# Side-chain recognition in a minibinder series

The target is a polymerase beta nucleotidyltransferase domain-containing protein from the Asgard group.

Target sequence: MERKLLERLKKDFSKLAKDPEVLAILLYGSHARGEASSRSDIDICIVAPKTKDQVELLRKAWREVGGKYDLWLFEELPLYIQAEIIDTHKVVYCKDLPELFEYFYPYRKRIAEFRYRQKMALGDGLDS

Starting minibinder: QEKEARRRYEGLRRDRRRVVDRLDFLYFFGGSPAERKELEELAAEWKEIMKIIRDLFLEIIDR

Here is the predicted structure of the unmutated complex.
């Protein structure tokens, strides 16, 4: 991953990172996987599980940085994108890493259960 | 004008939820070539809906 991008993100999101409702700000997608081209969108996820108003938090975030980045709350994303984020993210900001890992744990468990069912139901269990 | 934008946003949220529910099912449980093609098409549709929502939020902010 490009160090200059991460440094720019830390700077651009420094104001949002001071919001007490924000637990983490994460880079995901092609830039986080090291697969980006110059045409690739920059995908940013805000983790704010205790926010009292998701819409207002998103509006605040979009006001501060919205023209540059594809920016969404973790809980508004499809489960398969949540799985990608958990597996491949880069940390732009995190208030408390243990708290973030605790927050991710039920999602990791749910994703693992779905992948196990997929394996059993769709023929990956052909080995007996 | 803000009231109309809120109404549009709520409609887009419902469209997004429908697409997301099918997307998640196909991602985890779909496997046929037709289902993989549908997954790709729905992922593009989801991305389009997200871009429209982003543009709507930016329009509201700029007012």

All structures and binding changes described here are computed predictions, not laboratory measurements.

## 1. Positions 24 and 29

The binder mutations p.Asp24Phe and p.Phe29Met give a predicted loss against the starting design, which remains the reference. Neither design settles convincingly on the target, so contacts cannot explain the difference.

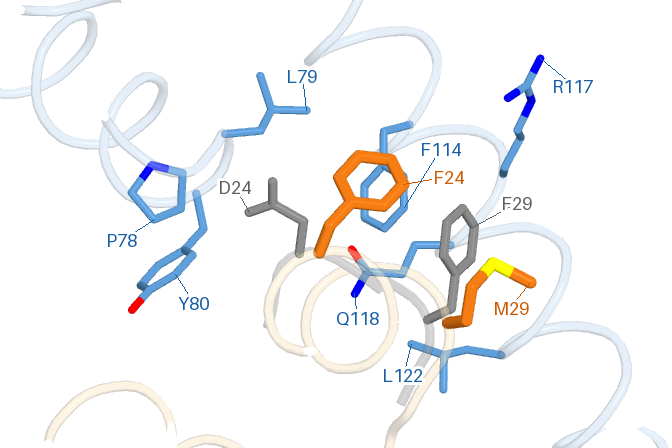
Mutations p.Asp24Phe and p.Phe29Met near target Leu79, Phe114 and Arg117, with old side chains gray, new ones orange and target residues blue. Here and below, any dashes link polar atoms that lie close in one sampled model; the description keeps to bonds found in a majority of the models.

## 2. Positions 16 and 57

With p.Arg16Ala and p.Phe57Tyr, predicted affinity is essentially unchanged. The binder's placement stays uncertain, and the reference stands.

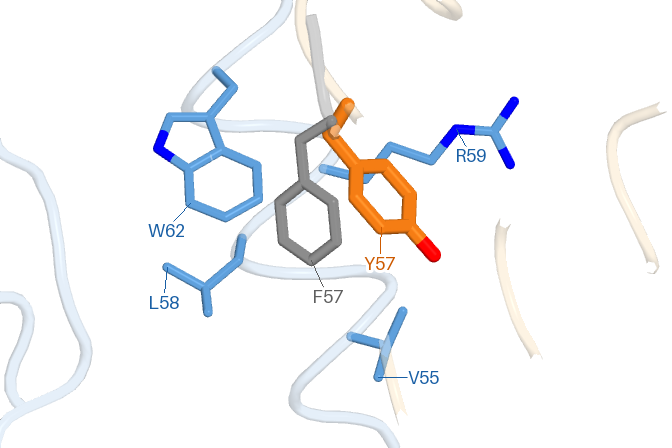
Mutation p.Phe57Tyr with target Leu58, Arg59 and Trp62.

## 3. Positions 28 and 50

Together, p.Phe28Glu and p.Met50Gln are expected to enhance affinity greatly, and this design becomes the reference. A well-defined pose emerges. In the binder's first helix, Glu28 lies against target Arg110 and Phe114, forming a salt bridge with the arginine. In the second helix, Gln50 rests on target Trp72. The charge pair, impossible for phenylalanine, may help fix the orientation, although either mutation could be responsible.

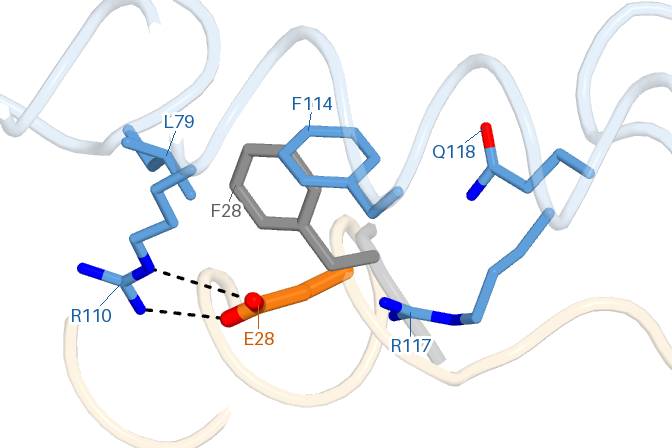
Mutation p.Phe28Glu with target Arg110 and Phe114, the old binder overlaid on the new pose.

## 4. Positions 23 and 61

A large predicted loss follows p.Leu23Arg and p.Ile61Phe, which are discarded. In the reference, binder Leu23 meets target Pro78 and Tyr80, while Ile61, in the closing loop, meets target Arg63 and Gly66. The new design has no reliable placement. A charge on the nonpolar patch, an ill-fitting ring, or both may be the cause.

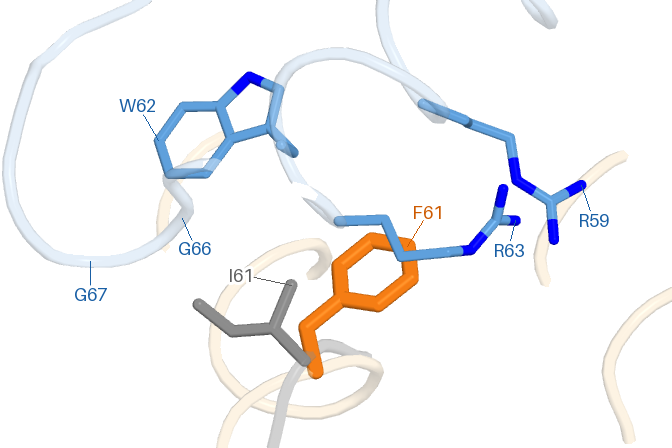
Mutation p.Ile61Phe with target Trp62, Arg63 and Gly66.

## 5. Positions 16 and 31

The pair p.Arg16Asn and p.Gly31Tyr is expected to hurt, so the reference stays. Binder Arg16 forms a salt bridge with target Glu76, which the shorter, neutral asparagine only grazes. Tyr31 gives the loop between the helices new contacts with target Ala121 and Leu122, and binder Ala43 reaches target Tyr80. These additions may be too little to repay the lost charge pair, or the loop may need glycine's flexibility.

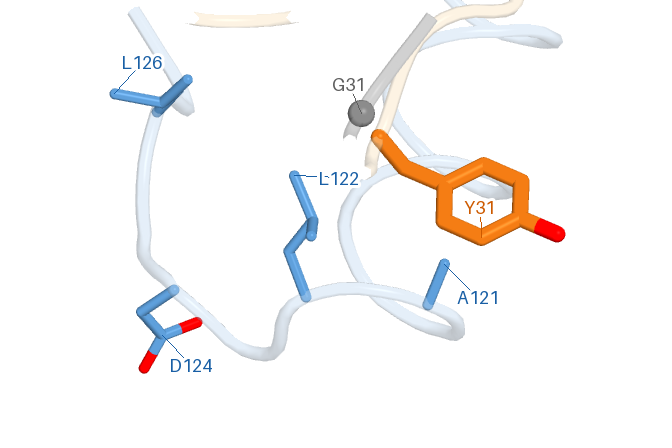
Mutation p.Gly31Tyr with target Ala121 and Leu122.

## 6. Positions 27 and 57

Introducing p.Tyr27Thr and p.Phe57Met is predicted to stabilize the complex, and both are carried forward. Like the tyrosine, binder Thr27 touches target Leu79, Tyr80 and Phe114, with a backbone hydrogen bond to Gln118. Binder Met57 likewise inherits contacts with target Leu58, Arg59 and Trp62. Unchanged partners leave the gain unexplained, but neither site seems to require a ring.

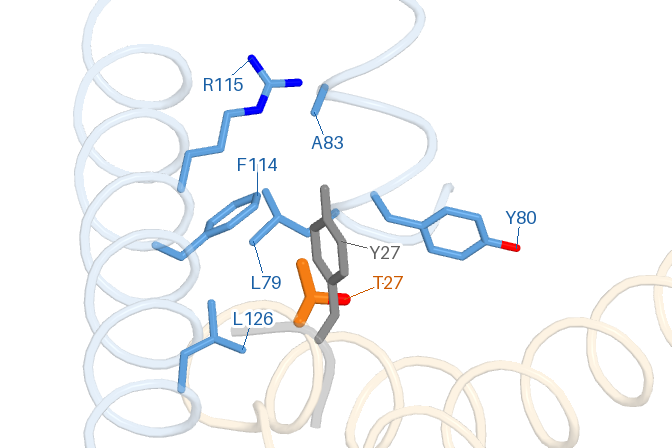
Mutation p.Tyr27Thr with target Leu79, Tyr80 and Phe114.

## 7. Positions 6 and 39

Mutations p.Arg6Glu and p.Leu39Phe bring a predicted gain and enter the reference. Binder Arg6 touches target Val55 and pairs with Glu56; reversing its charge trades both for a salt bridge to target Arg59. In the second helix, Phe39 reaches target Tyr80, whereas leucine has no lasting partner. The new charge pair and the aromatic contact are both plausible contributors.

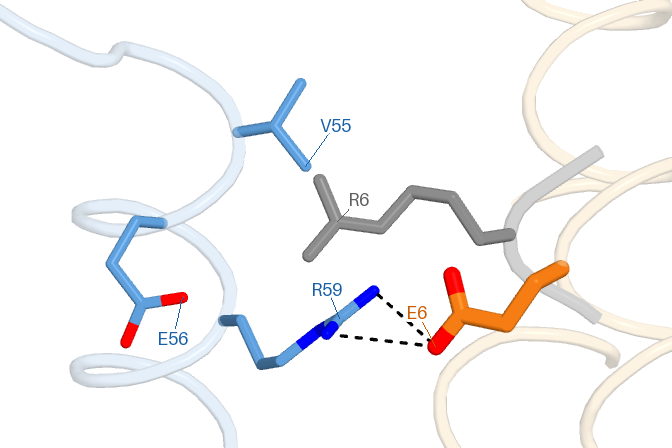
Mutation p.Arg6Glu with target Val55, Glu56 and Arg59.

## 8. Positions 13 and 43

Combining p.Arg13His with p.Ala43Trp is expected to reduce affinity, and neither is kept. Binder His13 retains arginine's contact with target Val55 but loses its salt bridge to Glu76. Where alanine just brushes target Tyr80, Trp43 covers Pro78, Tyr80 and Ile81. Meanwhile, binder Trp46 loses target Ile81 and Thr27 loses target Leu79, despite new contacts from binder Arg16 and Met57. Crowding and the missing charge could both contribute.

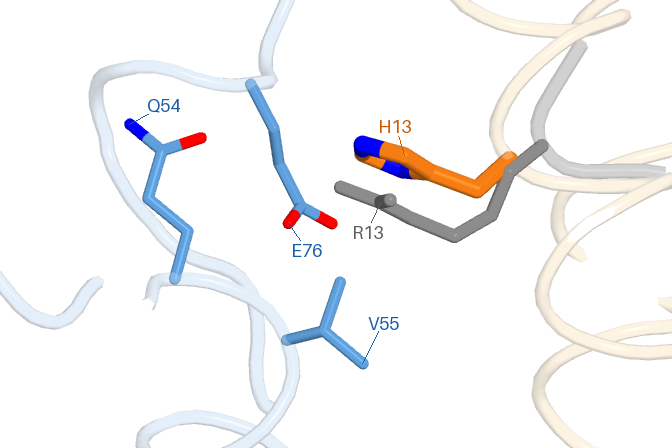
Mutation p.Arg13His with target Val55 and Glu76.

## 9. Positions 29 and 46

No appreciable change is predicted for p.Phe29Tyr with p.Trp46Phe, and the reference holds. Binder Tyr29 makes fuller contact with target Arg117. Phe46 gives up target Leu77 but keeps Pro78 and Ile81, and binder Arg16 settles against target Glu76. The smaller ring appears to cover enough of this nonpolar patch.

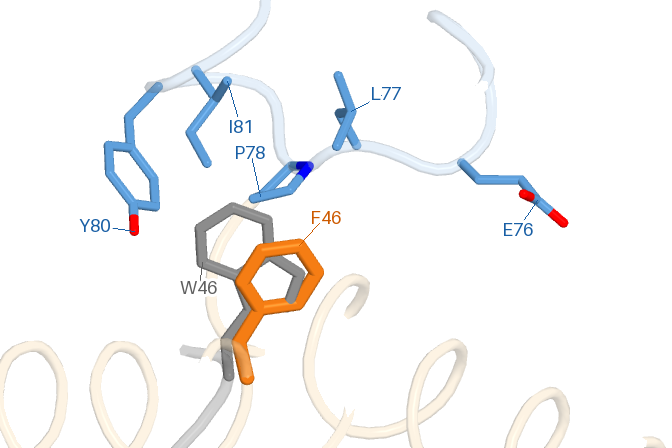
Mutation p.Trp46Phe with target Leu77, Pro78 and Ile81.

## 10. Positions 14 and 24

Predicted affinity stays level with p.Arg14Ala and p.Asp24Thr, which are not adopted. Binder position 14 has no persistent partner in either form. Thr24, like aspartate, touches target Leu79 and hydrogen-bonds to its backbone, suggesting that a small polar group suffices without a charge.

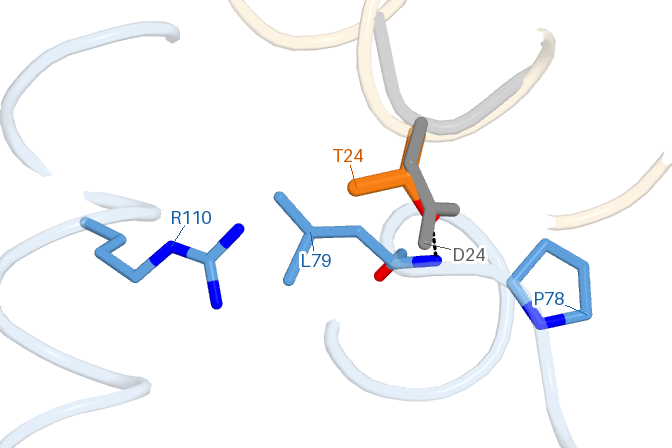
Mutation p.Asp24Thr with target Pro78, Leu79 and Arg110.

## 11. Positions 46 and 51

Pairing p.Trp46Phe with p.Lys51Arg is expected to be neutral, leaving the reference in place. Binder Phe46 again keeps target Pro78 and Ile81 without Leu77, and binder Arg16 again leans on target Glu76. Neither residue at binder position 51 steadily engages the target, which strengthens the case that phenylalanine is tolerated at 46.

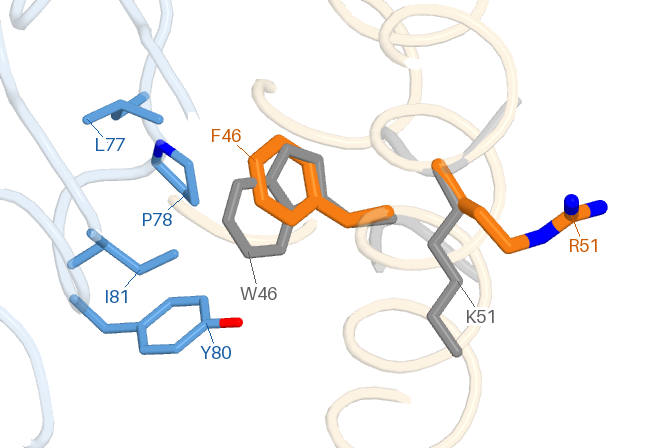
Mutations p.Trp46Phe and p.Lys51Arg with target Leu77, Pro78 and Ile81.

## 12. Positions 5 and 54

Mutations p.Ala5Leu and p.Arg54Lys make little predicted difference and are set aside. Binder position 5 stays clear of the target. Lys54 preserves arginine's contacts with target Trp62 and Trp72 and the salt bridge to Asp70, losing only a hydrogen bond to the Gly67 backbone. A long chain with a positive tip seems to be enough.

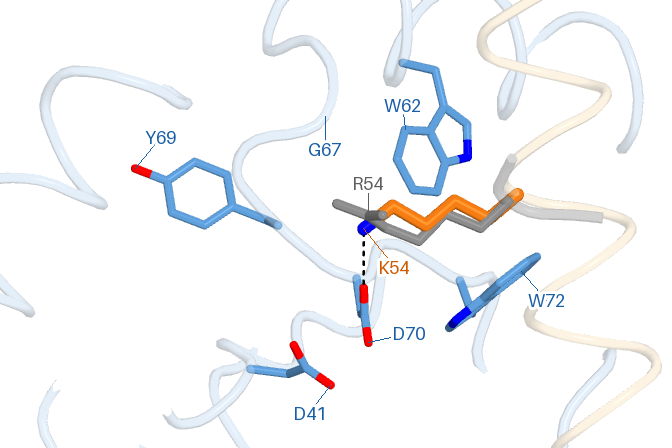
Mutation p.Arg54Lys with target Trp62, Gly67, Asp70 and Trp72.

## 13. Positions 10 and 29

The design carrying p.Glu10Met and p.Phe29Tyr is predicted to bind about as well as the reference, which is retained. Binder position 10 makes no regular contact before or after. Tyr29 again turns a glancing touch on target Arg117 into a fuller one, without evident benefit.

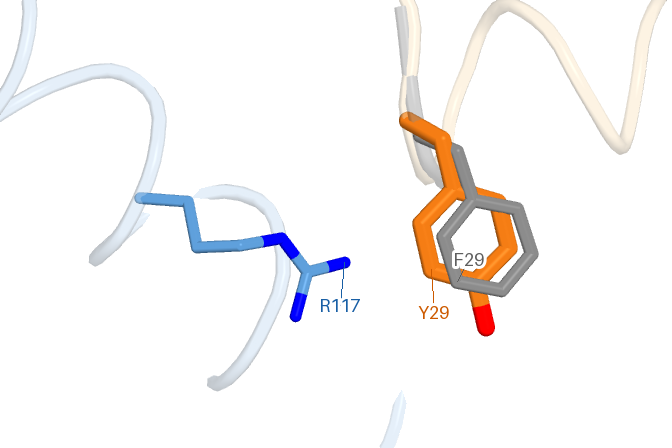
Mutation p.Phe29Tyr with target Arg117.

## 14. Positions 50 and 54

Together, p.Gln50Trp and p.Arg54Leu are predicted to destabilize the complex severely, and both are dropped. Binder Trp50 meets target Trp72, as glutamine does. Leu54 keeps only target Trp62, forfeiting Trp72, the Gly67 hydrogen bond and the Asp70 salt bridge. New contacts from binder Arg16 to target Glu76 and binder Trp46 to target Trp72 do not compensate. Losing the charge is a likely cause, though the bulk at 50 may also matter.

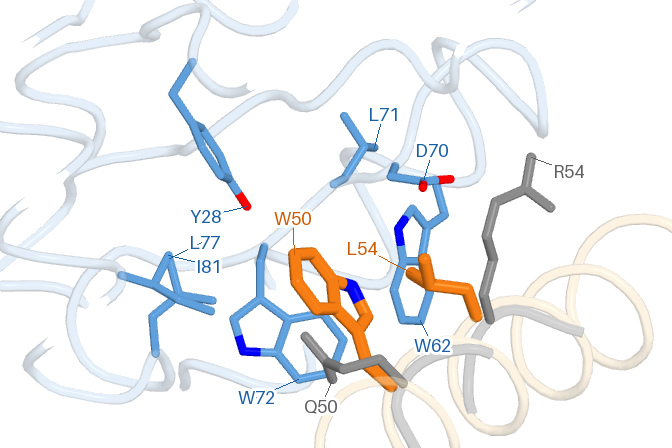
Mutations p.Arg54Leu and p.Gln50Trp with target Trp62, Asp70 and Trp72.

## 15. Positions 13 and 54

For p.Arg13Gln with p.Arg54Asn, the predicted loss is large, and the reference is unchanged. Binder Gln13 loses target Val55 and the salt bridge to Glu76, which it now scarcely reaches. Asn54, like leucine, retains only target Trp62. Binder Arg16 gains contacts with target Trp72 and Glu76, including a hydrogen bond to the latter's backbone. Neutral polar groups appear to be poor substitutes here, although the two effects cannot be separated.

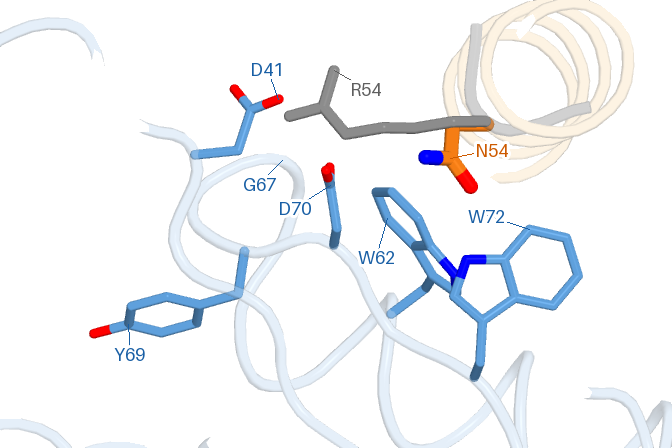
Mutation p.Arg54Asn with target Trp62, Asp70 and Trp72.

## 16. Positions 46 and 58

The combination of p.Trp46Val and p.Leu58Ile is expected to reduce affinity and is not kept. Binder Val46 leaves target Leu77, Pro78 and Ile81 for Trp72, while Ile58 keeps target Gly67 but loses Trp62. Binder Ile53 and Arg54 both lose target Trp72, and Arg54 also loses its Asp70 salt bridge. Binder Arg16 reaches that tryptophan instead, and Gln50 hydrogen-bonds to target Asp70 and the Leu71 backbone. The pattern suggests that the second helix shifts into a poorer fit.

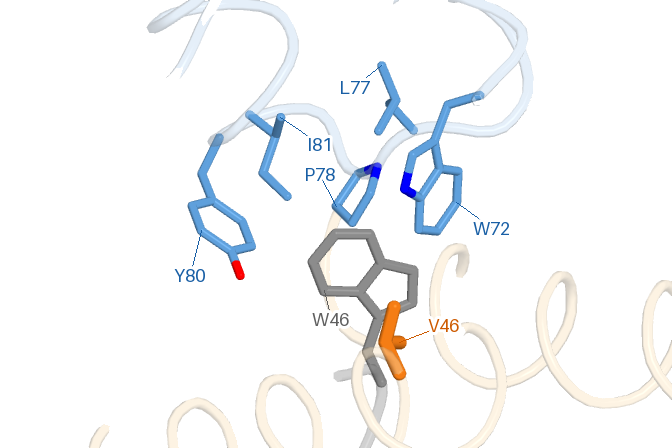
Mutation p.Trp46Val with target Trp72, Leu77, Pro78 and Ile81.

## What the target favors

The best design is design 7, carrying p.Arg6Glu, p.Tyr27Thr, p.Phe28Glu, p.Leu39Phe, p.Met50Gln and p.Phe57Met. It has a well-defined modelled interface and a large predicted gain over the start.

Final minibinder: QEKEAERRYEGLRRDRRRVVDRLDFLTEFGGSPAERKEFEELAAEWKEIQKIIRDLMLEIIDR

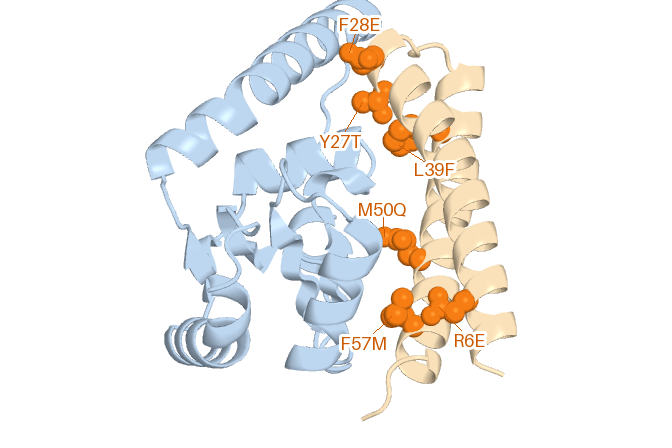
The final complex, with the target pale blue, the binder pale orange and side chains that differ from the start as orange spheres.

Because mutations come in pairs, individual preferences are inferences. The predictions favor complementary charges: binder Glu6 for target Arg59, Glu28 for target Arg110, Arg13 and Arg16 for target Glu76, and arginine or lysine at 54 for target Asp70.

They also favor covering two largely nonpolar patches. The target stretch from Leu77 to Ile81 takes binder Val20, Leu23, Thr27, Phe39 and an aromatic ring at 46, with aspartate or threonine at 24 bonding to the backbone of target Leu79. Target Trp62 and Trp72 take binder Gln50, Ile53, Met57, Leu58 and Ile61, along with the long chain at 54.

Changes to avoid, each seen within a pair predicted to hurt, are removing the positive charge at binder positions 13, 16 or 54, charging 23, shrinking 46 to valine, and adding large rings at 31, 43, 50 or 61. The changes tried at 5, 10, 14 and 51, which have no steady target partners, offer no predicted benefit.